# Arthroderma otae Subtilisin-like Protease 9, Inhibitor I9 Domain: What Improves a Nanobody Binder?

Target sequence: SYIVVMKGAVTEAEFKDHQVWASRIHRRSKRDGAADGLDGLKTTFDFQGFKAYCGTFDKESIERITRSSDVDYVEADRVVKM

Starting nanobody, numbered sequentially along the chain: EVQLQASGGGLVQAGGSLRLSCAASGRIFRPLVMAWFRQAPGKEREFVTAINWRRGSTSYTDSVKGRFTISRDNAKNTVYLEMNSLKPEDTAVYYCATVVLYTDSETGDLAMPLYWGQGTQVTVSS

Predicted structure:
């Protein structure tokens, strides 16, 4: 799983457009069989101008997402059970 | 599990300064954001300031801008709130909070919850 963090200048509209685009990346990868068992974008977070989302993506998809001009950085998540 | 411990509150005269600390503990702790909120008696909890853990970029509510400074020490898993030029309106219980990504080990569901620490009382006398 991955956390995708948006640049600070990204607007609400740009964030929503990015989410649509990232979901299309995942759907294409799933159609091609590379993302079987993965869900793509799962949860969004918008906190006081800080915008991020998390999800499960195959390596090629997350590499494409990381290259987006709207993305500040991406981290592979390390899970802490509640 | 993530545990947050806020400290450094107290009684101070208007115009004075205080420095709050919030230490995070747990076996693995990697926040996305750490933040301070405050709650005055009879009011809703309100946002004060936040810091992006990796980049160090900050945001502040307008009423504290220029007076409060958030900072972090990644090595100690600690966030600080330096409060200067304190006003009676700043009187509140101050809470630290964090956003952490987690996966439910049974379902595999992802979540980015906001975890709250114990609060610390700040009282500013005129």

Every structure and every binding outcome here is computed from modelled complexes, not measured in a laboratory.

## 1. Positions 105, 110 and 112

Should serine 105 to alanine, leucine 110 to tryptophan and methionine 112 to glutamate, all in CDR3, be avoided? No, together they are predicted to improve binding, and all three join the baseline. Ser105 hydrogen-bonds to target Lys81; Ala105 still touches Lys81 and pairs backbone to backbone with Val80. Trp110 contacts Thr43 and Cys54, as Leu110 did not quite do: Leu110 touches Lys42, Cys54 and Gly55. Glu112 keeps only slight contact near Phe45, where Met112 packs more fully. The gain belongs to the trio, and the contacts don't divide it.

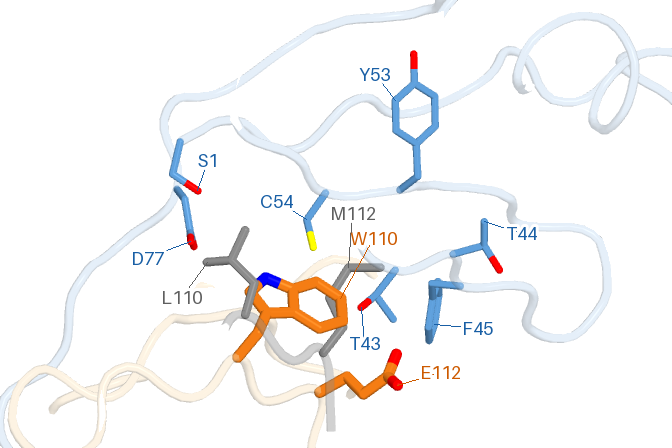
Leucine 110 to tryptophan and methionine 112 to glutamate near target Thr43, Phe45 and Cys54, with old side chains gray, new ones orange and target residues blue. Only one of the repeated predictions is pictured each time, with dashes for its possible hydrogen bonds; a bond that most other predictions lack is treated as absent in the text.

## 2. Positions 59, 99 and 105

Is the set of serine 59 to phenylalanine (CDR2), valine 99 to lysine and alanine 105 to methionine (both CDR3) likely to make the binder stickier toward the target? No, it is likely far less sticky, and the baseline stays. In the baseline, Ser59 hydrogen-bonds to the backbone of target Gln48 and touches Phe50, Val99 rests on Phe45, and Ala105 contacts Val80 and Lys81. The variant's model is too uncertain to show new contacts. Lysine's charge may suit greasy Phe45 poorly, but the three edits can't be separated.

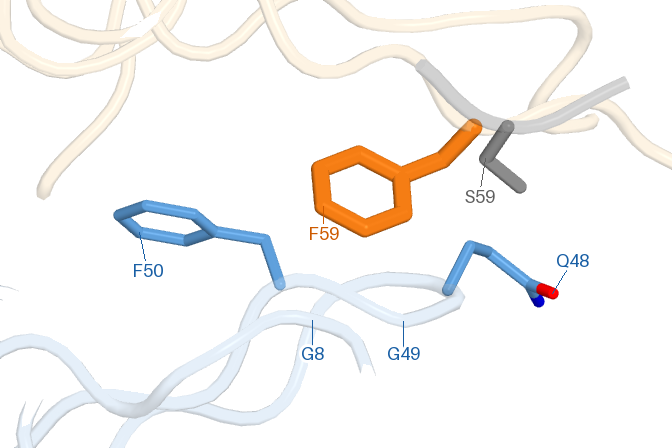
Serine 59 to phenylalanine, with target Gln48 and Phe50.

## 3. Positions 54, 57 and 110

After arginine 54 to proline and serine 57 to threonine in CDR2, plus tryptophan 110 to phenylalanine in CDR3, how well does this binder bind? Probably much less well than before, so the baseline is unchanged. Arg54 touches target Tyr73 and forms a salt bridge with Glu75. Proline has no charge to replace that bridge, which may contribute to the loss. Ser57 makes only slight contact with Phe50, while Trp110 covers Thr43 and Cys54. No dependable placement emerges for the new residues, so the blame stays shared.

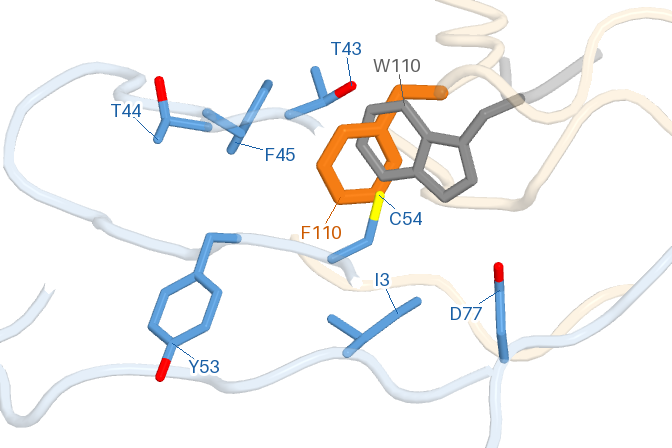
Tryptophan 110 to phenylalanine, with target Thr43, Phe45 and Cys54.

## 4. Position 52

Should asparagine 52 to glutamine, in CDR2, be avoided? Yes, predicted binding drops, and asparagine stays in the baseline. Asn52 packs against target Phe50 and hydrogen-bonds to Tyr73. Gln52 keeps the Phe50 contact but loses the hydrogen bond. Nearby, Ala50 and Ser59 let go of Phe50, and Arg55 loses its hydrogen bond to the backbone of Asp72. Glutamine carries the same polar group on a longer side chain, so the extra length probably disturbs this area.

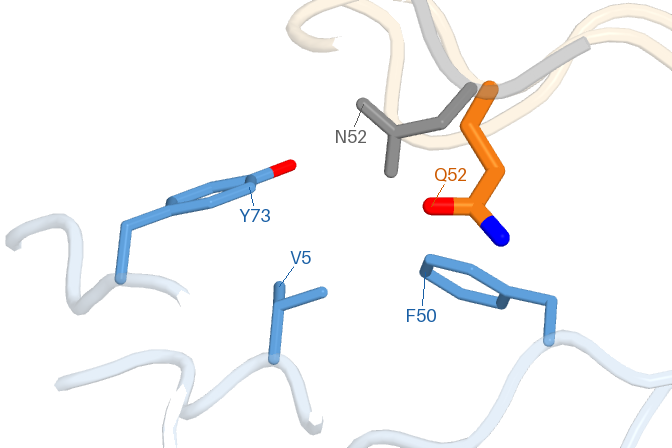
Asparagine 52 to glutamine, with target Phe50 and Tyr73.

## 5. Positions 102, 105 and 110

Is the CDR3 set of tyrosine 102 to leucine, alanine 105 to proline and tryptophan 110 to phenylalanine likely to make the binder stickier toward the target? No, it is likely less sticky, and none of the three is kept. Tyr102 touches target Arg78 and Val80; Leu102 reaches only Val80. Pro105 loses Ala105's contacts with Val80 and Lys81. Phe110 trades Thr43 for Lys42 and Gly55 while holding Cys54. The whole binder also shifts in the model, so the drop can't be pinned on one edit.

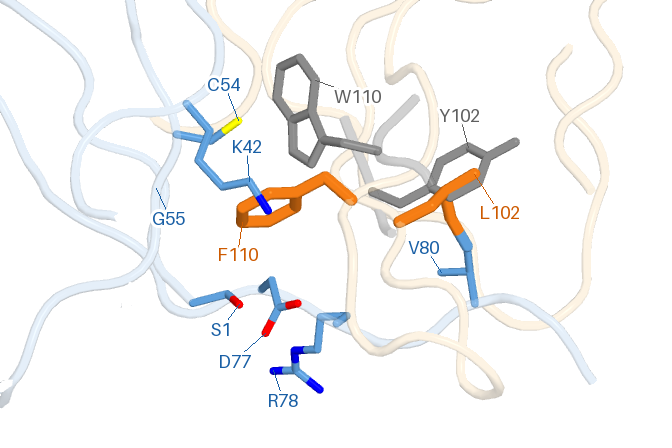
Tyrosine 102 to leucine and tryptophan 110 to phenylalanine, with target Cys54, Arg78 and Val80.

## 6. Position 32

After leucine 32 to aspartate, in CDR1, how well does this binder bind? Probably better than before, and Asp32 enters the baseline. Leu32 packs on target Phe45. Asp32 instead touches Phe50 and forms a salt bridge with Arg78, though it also sits near the like-charged Glu75. The attraction to Arg78 probably outweighs that repulsion. The binder's pose shifts too, with Leu101 gaining Phe50 and Val99 gaining Phe47, so the new charge may not be the whole story.

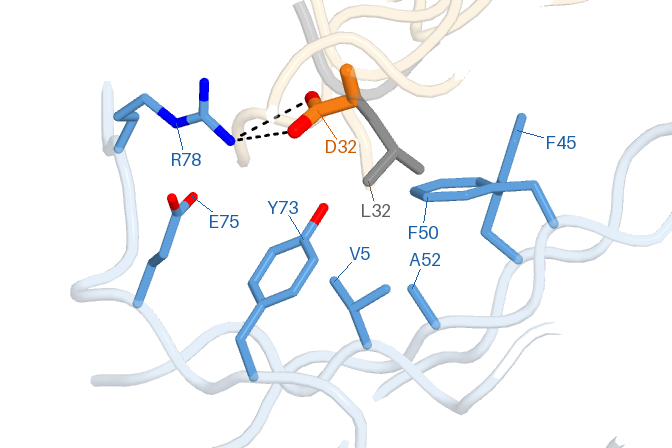
Leucine 32 to aspartate, with target Phe50, Glu75 and Arg78.

## 7. Positions 32, 105 and 110

Should aspartate 32 to leucine (CDR1), alanine 105 to serine and tryptophan 110 to leucine (both CDR3) be avoided? Yes, as a set: predicted binding falls steeply, and the baseline holds. Leu32 returns to target Phe45 and also meets Val5, but the salt bridge with Arg78 is gone. Ser105 swaps its backbone pairing with Val80 for contact with Val79. In the shifted baseline pose, Trp110 spans Ile3, Thr43, Thr44, Phe45, Tyr53 and Cys54; Leu110 keeps only Thr43 and Cys54. The smaller side chain and the lost charge pair may both matter.

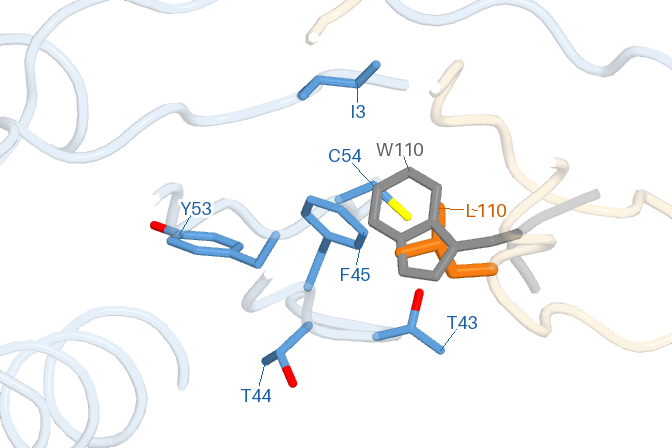
Tryptophan 110 to leucine, with target Ile3, Thr43, Phe45 and Cys54.

## 8. Position 103

Is threonine 103 to isoleucine, in CDR3, likely to make the binder stickier toward the target? Yes, it is likely stickier, and Ile103 joins the baseline. Thr103 touches target Cys54 and Asp77, with a hydrogen bond to Asp77. Ile103 gives those Asp77 contacts up but reaches Ser1, Ile3, Cys54 and Val79, while the backbone pairing with Arg78 and Val80 survives. A larger, nonpolar side chain probably suits Ile3 and Val79 better.

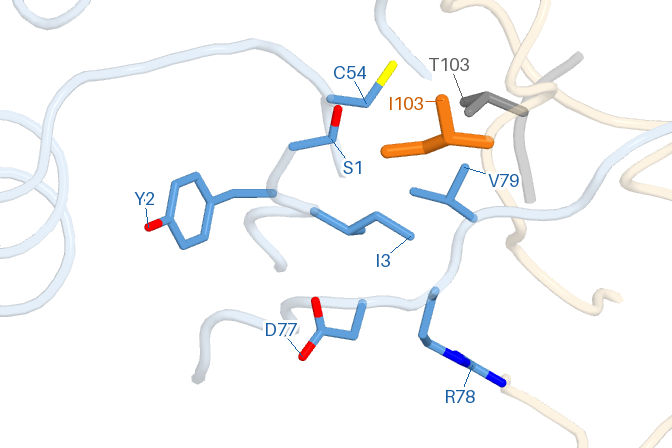
Threonine 103 to isoleucine, with target Ile3, Cys54, Asp77 and Val79.

## 9. Position 54

After arginine 54 to phenylalanine, in CDR2, how well does this binder bind? Probably about as well as before, so Arg54 stays in the baseline. Both side chains pack on target Tyr73, but phenylalanine gives up the salt bridge with Glu75. Neighboring Arg55 gains contact with Asp72, including a hydrogen bond to its backbone, while Ile103 loses Ser1. An aromatic partner for Tyr73 may offset the missing charge pair.

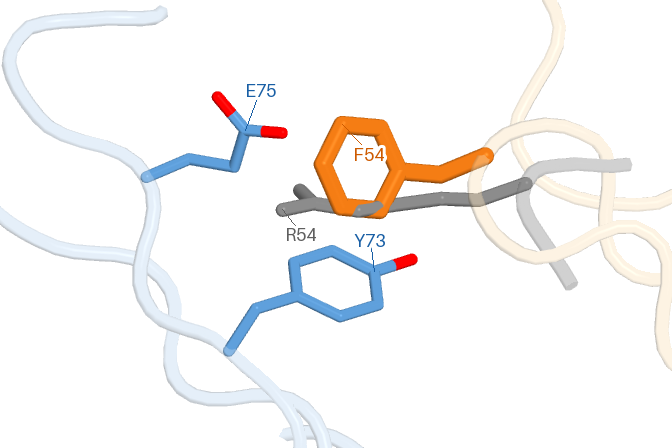
Arginine 54 to phenylalanine, with target Tyr73 and Glu75.

## 10. Positions 59, 103 and 111

Should serine 59 to glutamine (CDR2), isoleucine 103 to leucine and alanine 111 to aspartate (both CDR3) be avoided? Yes, as a set: predicted binding drops sharply, and the baseline remains. Ser59 now has no lasting target contact, and Ala111 only grazes Val80. Ile103 is the busy one, touching Ser1, Ile3, Cys54 and Val79. The model can't place this variant reliably, so its contacts neither explain the loss nor single out an edit.

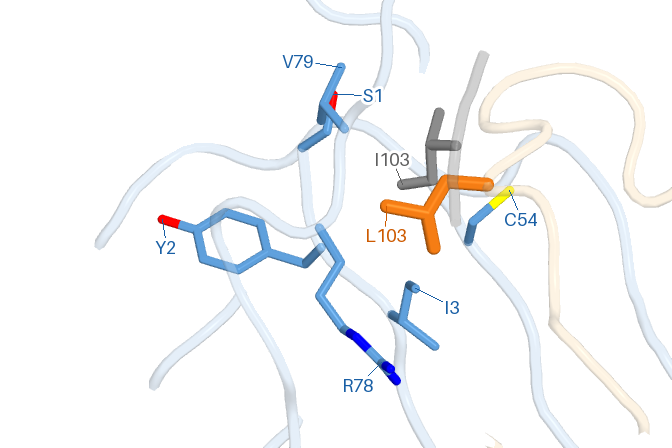
Isoleucine 103 to leucine, laid onto the earlier design's pose, with target Ile3, Cys54 and Val79.

## 11. Positions 99, 103 and 110

Is the CDR3 set of valine 99 to phenylalanine, isoleucine 103 to valine and tryptophan 110 to asparagine likely to make the binder stickier toward the target? No, it is likely less sticky, and the baseline carries on. Phe99 keeps target Phe45 and Phe47 and adds Phe50. Val103 retains Val79 and the backbone pairing but loses Ser1, Ile3 and Cys54. Asn110 keeps only Phe45 from tryptophan's broad patch. Small, polar asparagine is probably a poor stand-in there, though the edits came together.

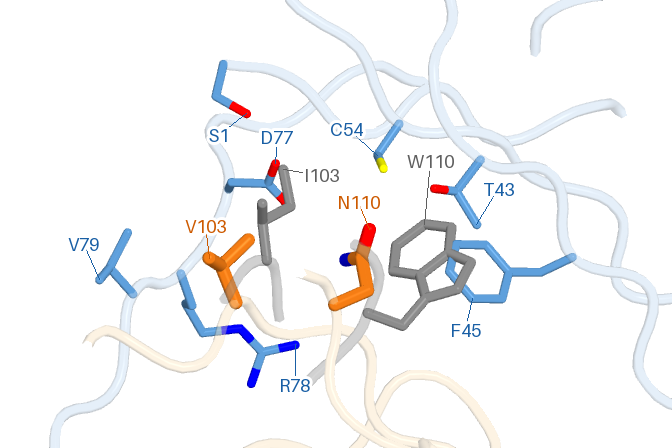
Isoleucine 103 to valine and tryptophan 110 to asparagine, with target Phe45, Cys54 and Val79.

## 12. Position 101

After leucine 101 to tyrosine, in CDR3, how well does this binder bind? Probably far less well than before, so Leu101 stays in the baseline. Leu101 touches target Ile3, Phe45 and Phe50. Tyr101 loses Phe50 but adds Val5, Ala52 and a backbone hydrogen bond to Arg78. Elsewhere, Asp32 loses Phe50, Ile103 loses Ser1 and Asp109 loses Thr43. Tyrosine's bulk may disturb these neighbors, yet the contacts don't fully explain so large a fall.

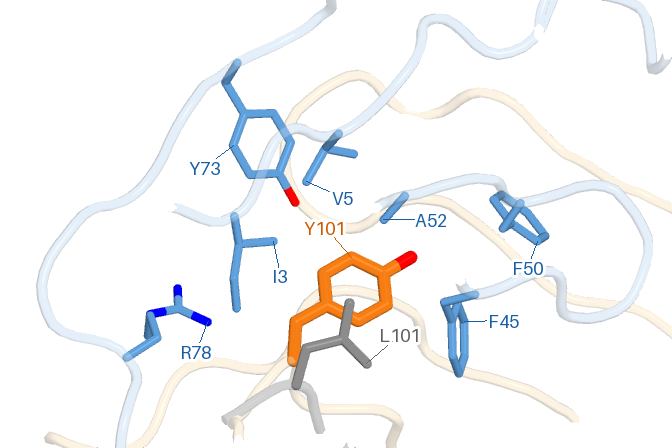
Leucine 101 to tyrosine, with target Ile3, Phe45, Phe50 and Arg78.

## 13. Positions 27, 54 and 109

Should arginine 27 to lysine (CDR1), arginine 54 to leucine (CDR2) and aspartate 109 to isoleucine (CDR3) be avoided? Yes, as a set: predicted binding falls heavily, and the baseline is kept. Arg27 has no stable target contact, Arg54 holds Tyr73 and Glu75, and Asp109 touches Thr43. Leucine can't form Arg54's salt bridge, but phenylalanine there lacks it too and comes out neutral. With no trustworthy pose for the variant, the cause stays open.

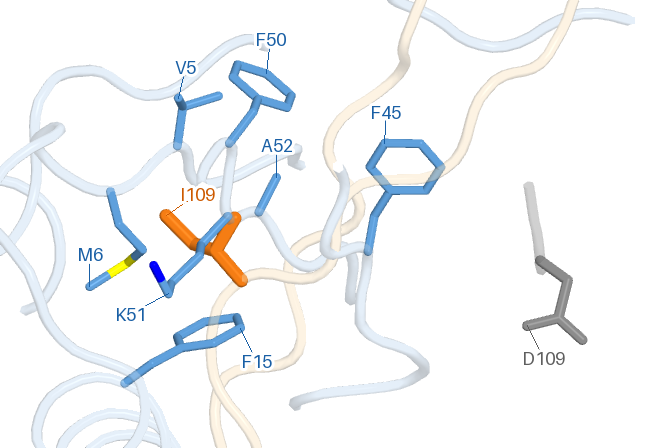
Aspartate 109 to isoleucine, laid onto the earlier design's pose, with target Val5, Phe45 and Phe50.

## 14. Position 110

Is tryptophan 110 to leucine, made alone in CDR3, likely to make the binder stickier toward the target? No, it is likely less sticky, and the baseline keeps Trp110. Leu110 still touches target Ile3 and Cys54 and gains a backbone hydrogen bond to Thr43. It loses tryptophan's packing on Thr43, Thr44, Phe45 and Tyr53, and the side-chain hydrogen bond to Thr44's backbone. Leucine is probably too small to cover this patch.

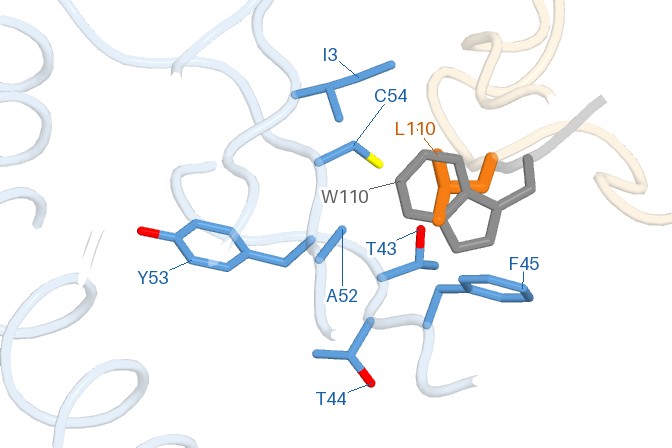
Tryptophan 110 to leucine, with target Ile3, Thr44, Phe45 and Tyr53.

## 15. Positions 99, 105 and 114

After valine 99 to isoleucine, alanine 105 to leucine and leucine 114 to methionine, all in CDR3, how well does this binder bind? Probably about as well as before, so the baseline doesn't change. Ile99 still packs on target Phe45 and Phe47, and Met114 on Phe47. Leu105 keeps Val80 and Lys81 and adds Val79, while Ile103 loses Val79. Each swap is between nonpolar residues, which probably explains why the contacts change so little.

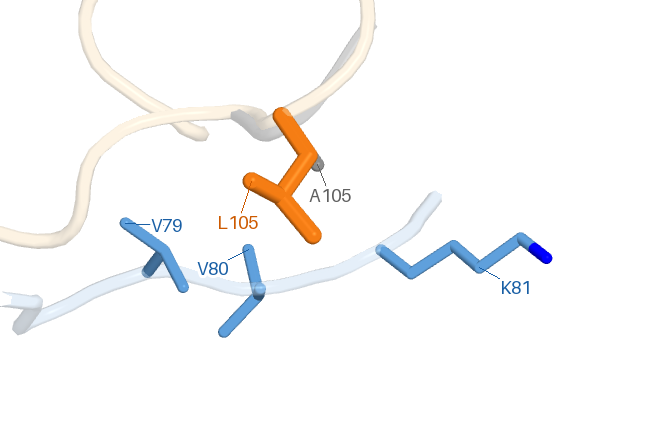
Alanine 105 to leucine, with target Val79, Val80 and Lys81.

## 16. Position 110

Should tryptophan 110 to phenylalanine, on its own in CDR3, be avoided? Not necessarily; it is predicted to be neutral, and the baseline retains tryptophan. Phe110 keeps target Ile3, Thr43, Phe45, Tyr53 and Cys54, losing Thr44 and the hydrogen bond to its backbone. Asp109 now hydrogen-bonds to Thr43 instead of packing on it. A large aromatic ring seems to be enough here.

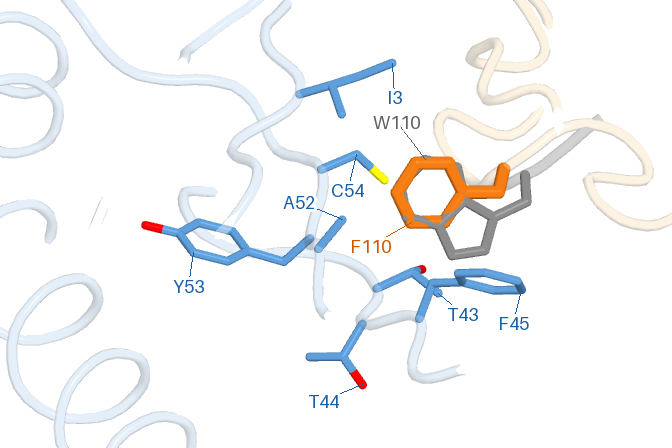
Tryptophan 110 to phenylalanine, with target Ile3, Thr44, Phe45 and Tyr53.

## 17. Position 102

Is tyrosine 102 to glycine, in CDR3, likely to make the binder stickier toward the target? No, it is likely less sticky, and the baseline keeps Tyr102. Tyrosine packs on target Arg78 and Val80; glycine merely skims them and Ile3. Ile103 also loses Val79. With no side chain, glycine probably leaves this part of the target uncovered.

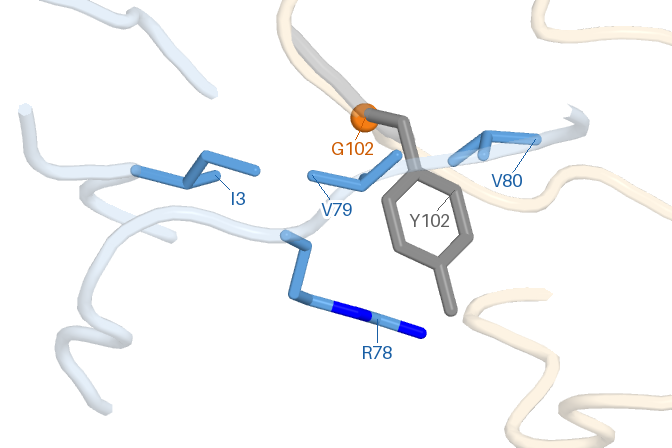
Tyrosine 102 to glycine, with target Arg78 and Val80.

## 18. Position 109

After aspartate 109 to glycine, in CDR3, how well does this binder bind? Probably about as well as before, so the baseline stands. Asp109 packs on target Thr43, and Gly109 keeps just a faint touch. That contact probably contributes little.

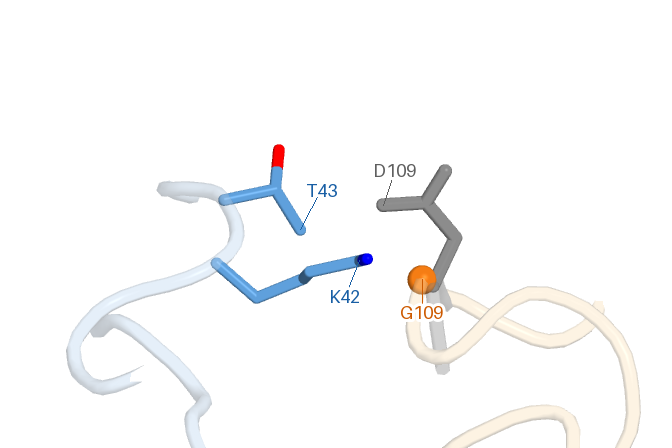
Aspartate 109 to glycine, with target Lys42 and Thr43.

## 19. Position 55

Should arginine 55 to valine, in CDR2, be avoided? Not necessarily; it is predicted to be neutral, and Arg55 stays. Valine loses the salt bridge with target Asp72 but packs on Tyr73. Val33 and Ala35 also lose Phe47, and Ile103 loses Ser1. The new nonpolar contact may make up for the lost charge pair.

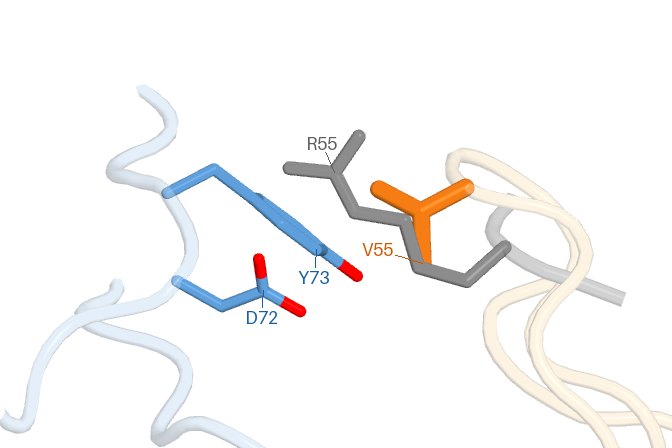
Arginine 55 to valine, with target Asp72 and Tyr73.

## The best design

The best design carries Asp32, Ile103, Ala105, Trp110 and Glu112, and is predicted to bind far better than the starting nanobody.

Final binder sequence: EVQLQASGGGLVQAGGSLRLSCAASGRIFRPDVMAWFRQAPGKEREFVTAINWRRGSTSYTDSVKGRFTISRDNAKNTVYLEMNSLKPEDTAVYYCATVVLYIDAETGDWAEPLYWGQGTQVTVSS

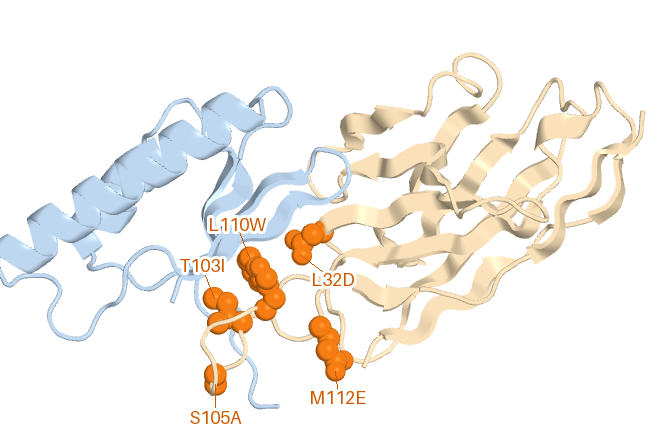
The whole final complex, target pale blue and binder pale orange, with side chains that differ from the start as orange spheres.

## What this target wants from a binder

The predictions favor a CDR3 that covers the target's nonpolar surface. Position 110 wants a large aromatic: tryptophan and phenylalanine score alike in the final setting, while leucine alone is worse. Position 101 favors leucine over tyrosine, and 103 favors isoleucine over threonine. Valine and leucine at 103 appear only in losing groups, so their own effects are unknown. Position 102 needs a real side chain, with tyrosine preferred to glycine.

In CDR1, aspartate at 32 is favored, plausibly because it pairs with target Arg78. In CDR2, asparagine at 52 is favored over glutamine, though that was tested only in an earlier baseline.

Other positions are more forgiving. Arg54 to phenylalanine, Arg55 to valine and Asp109 to glycine each look neutral alone, which doesn't make every replacement safe. Nonpolar residues at 99, 105 and 114 can be exchanged together for similar ones. Lysine at 99 and proline at 105 are doubtful, having appeared only in losing groups, and glutamate at 112 was never tested apart from its partners.

The predictions therefore advise against shrinking the aromatic at 110, stripping the side chain at 102 or enlarging leucine 101 to tyrosine.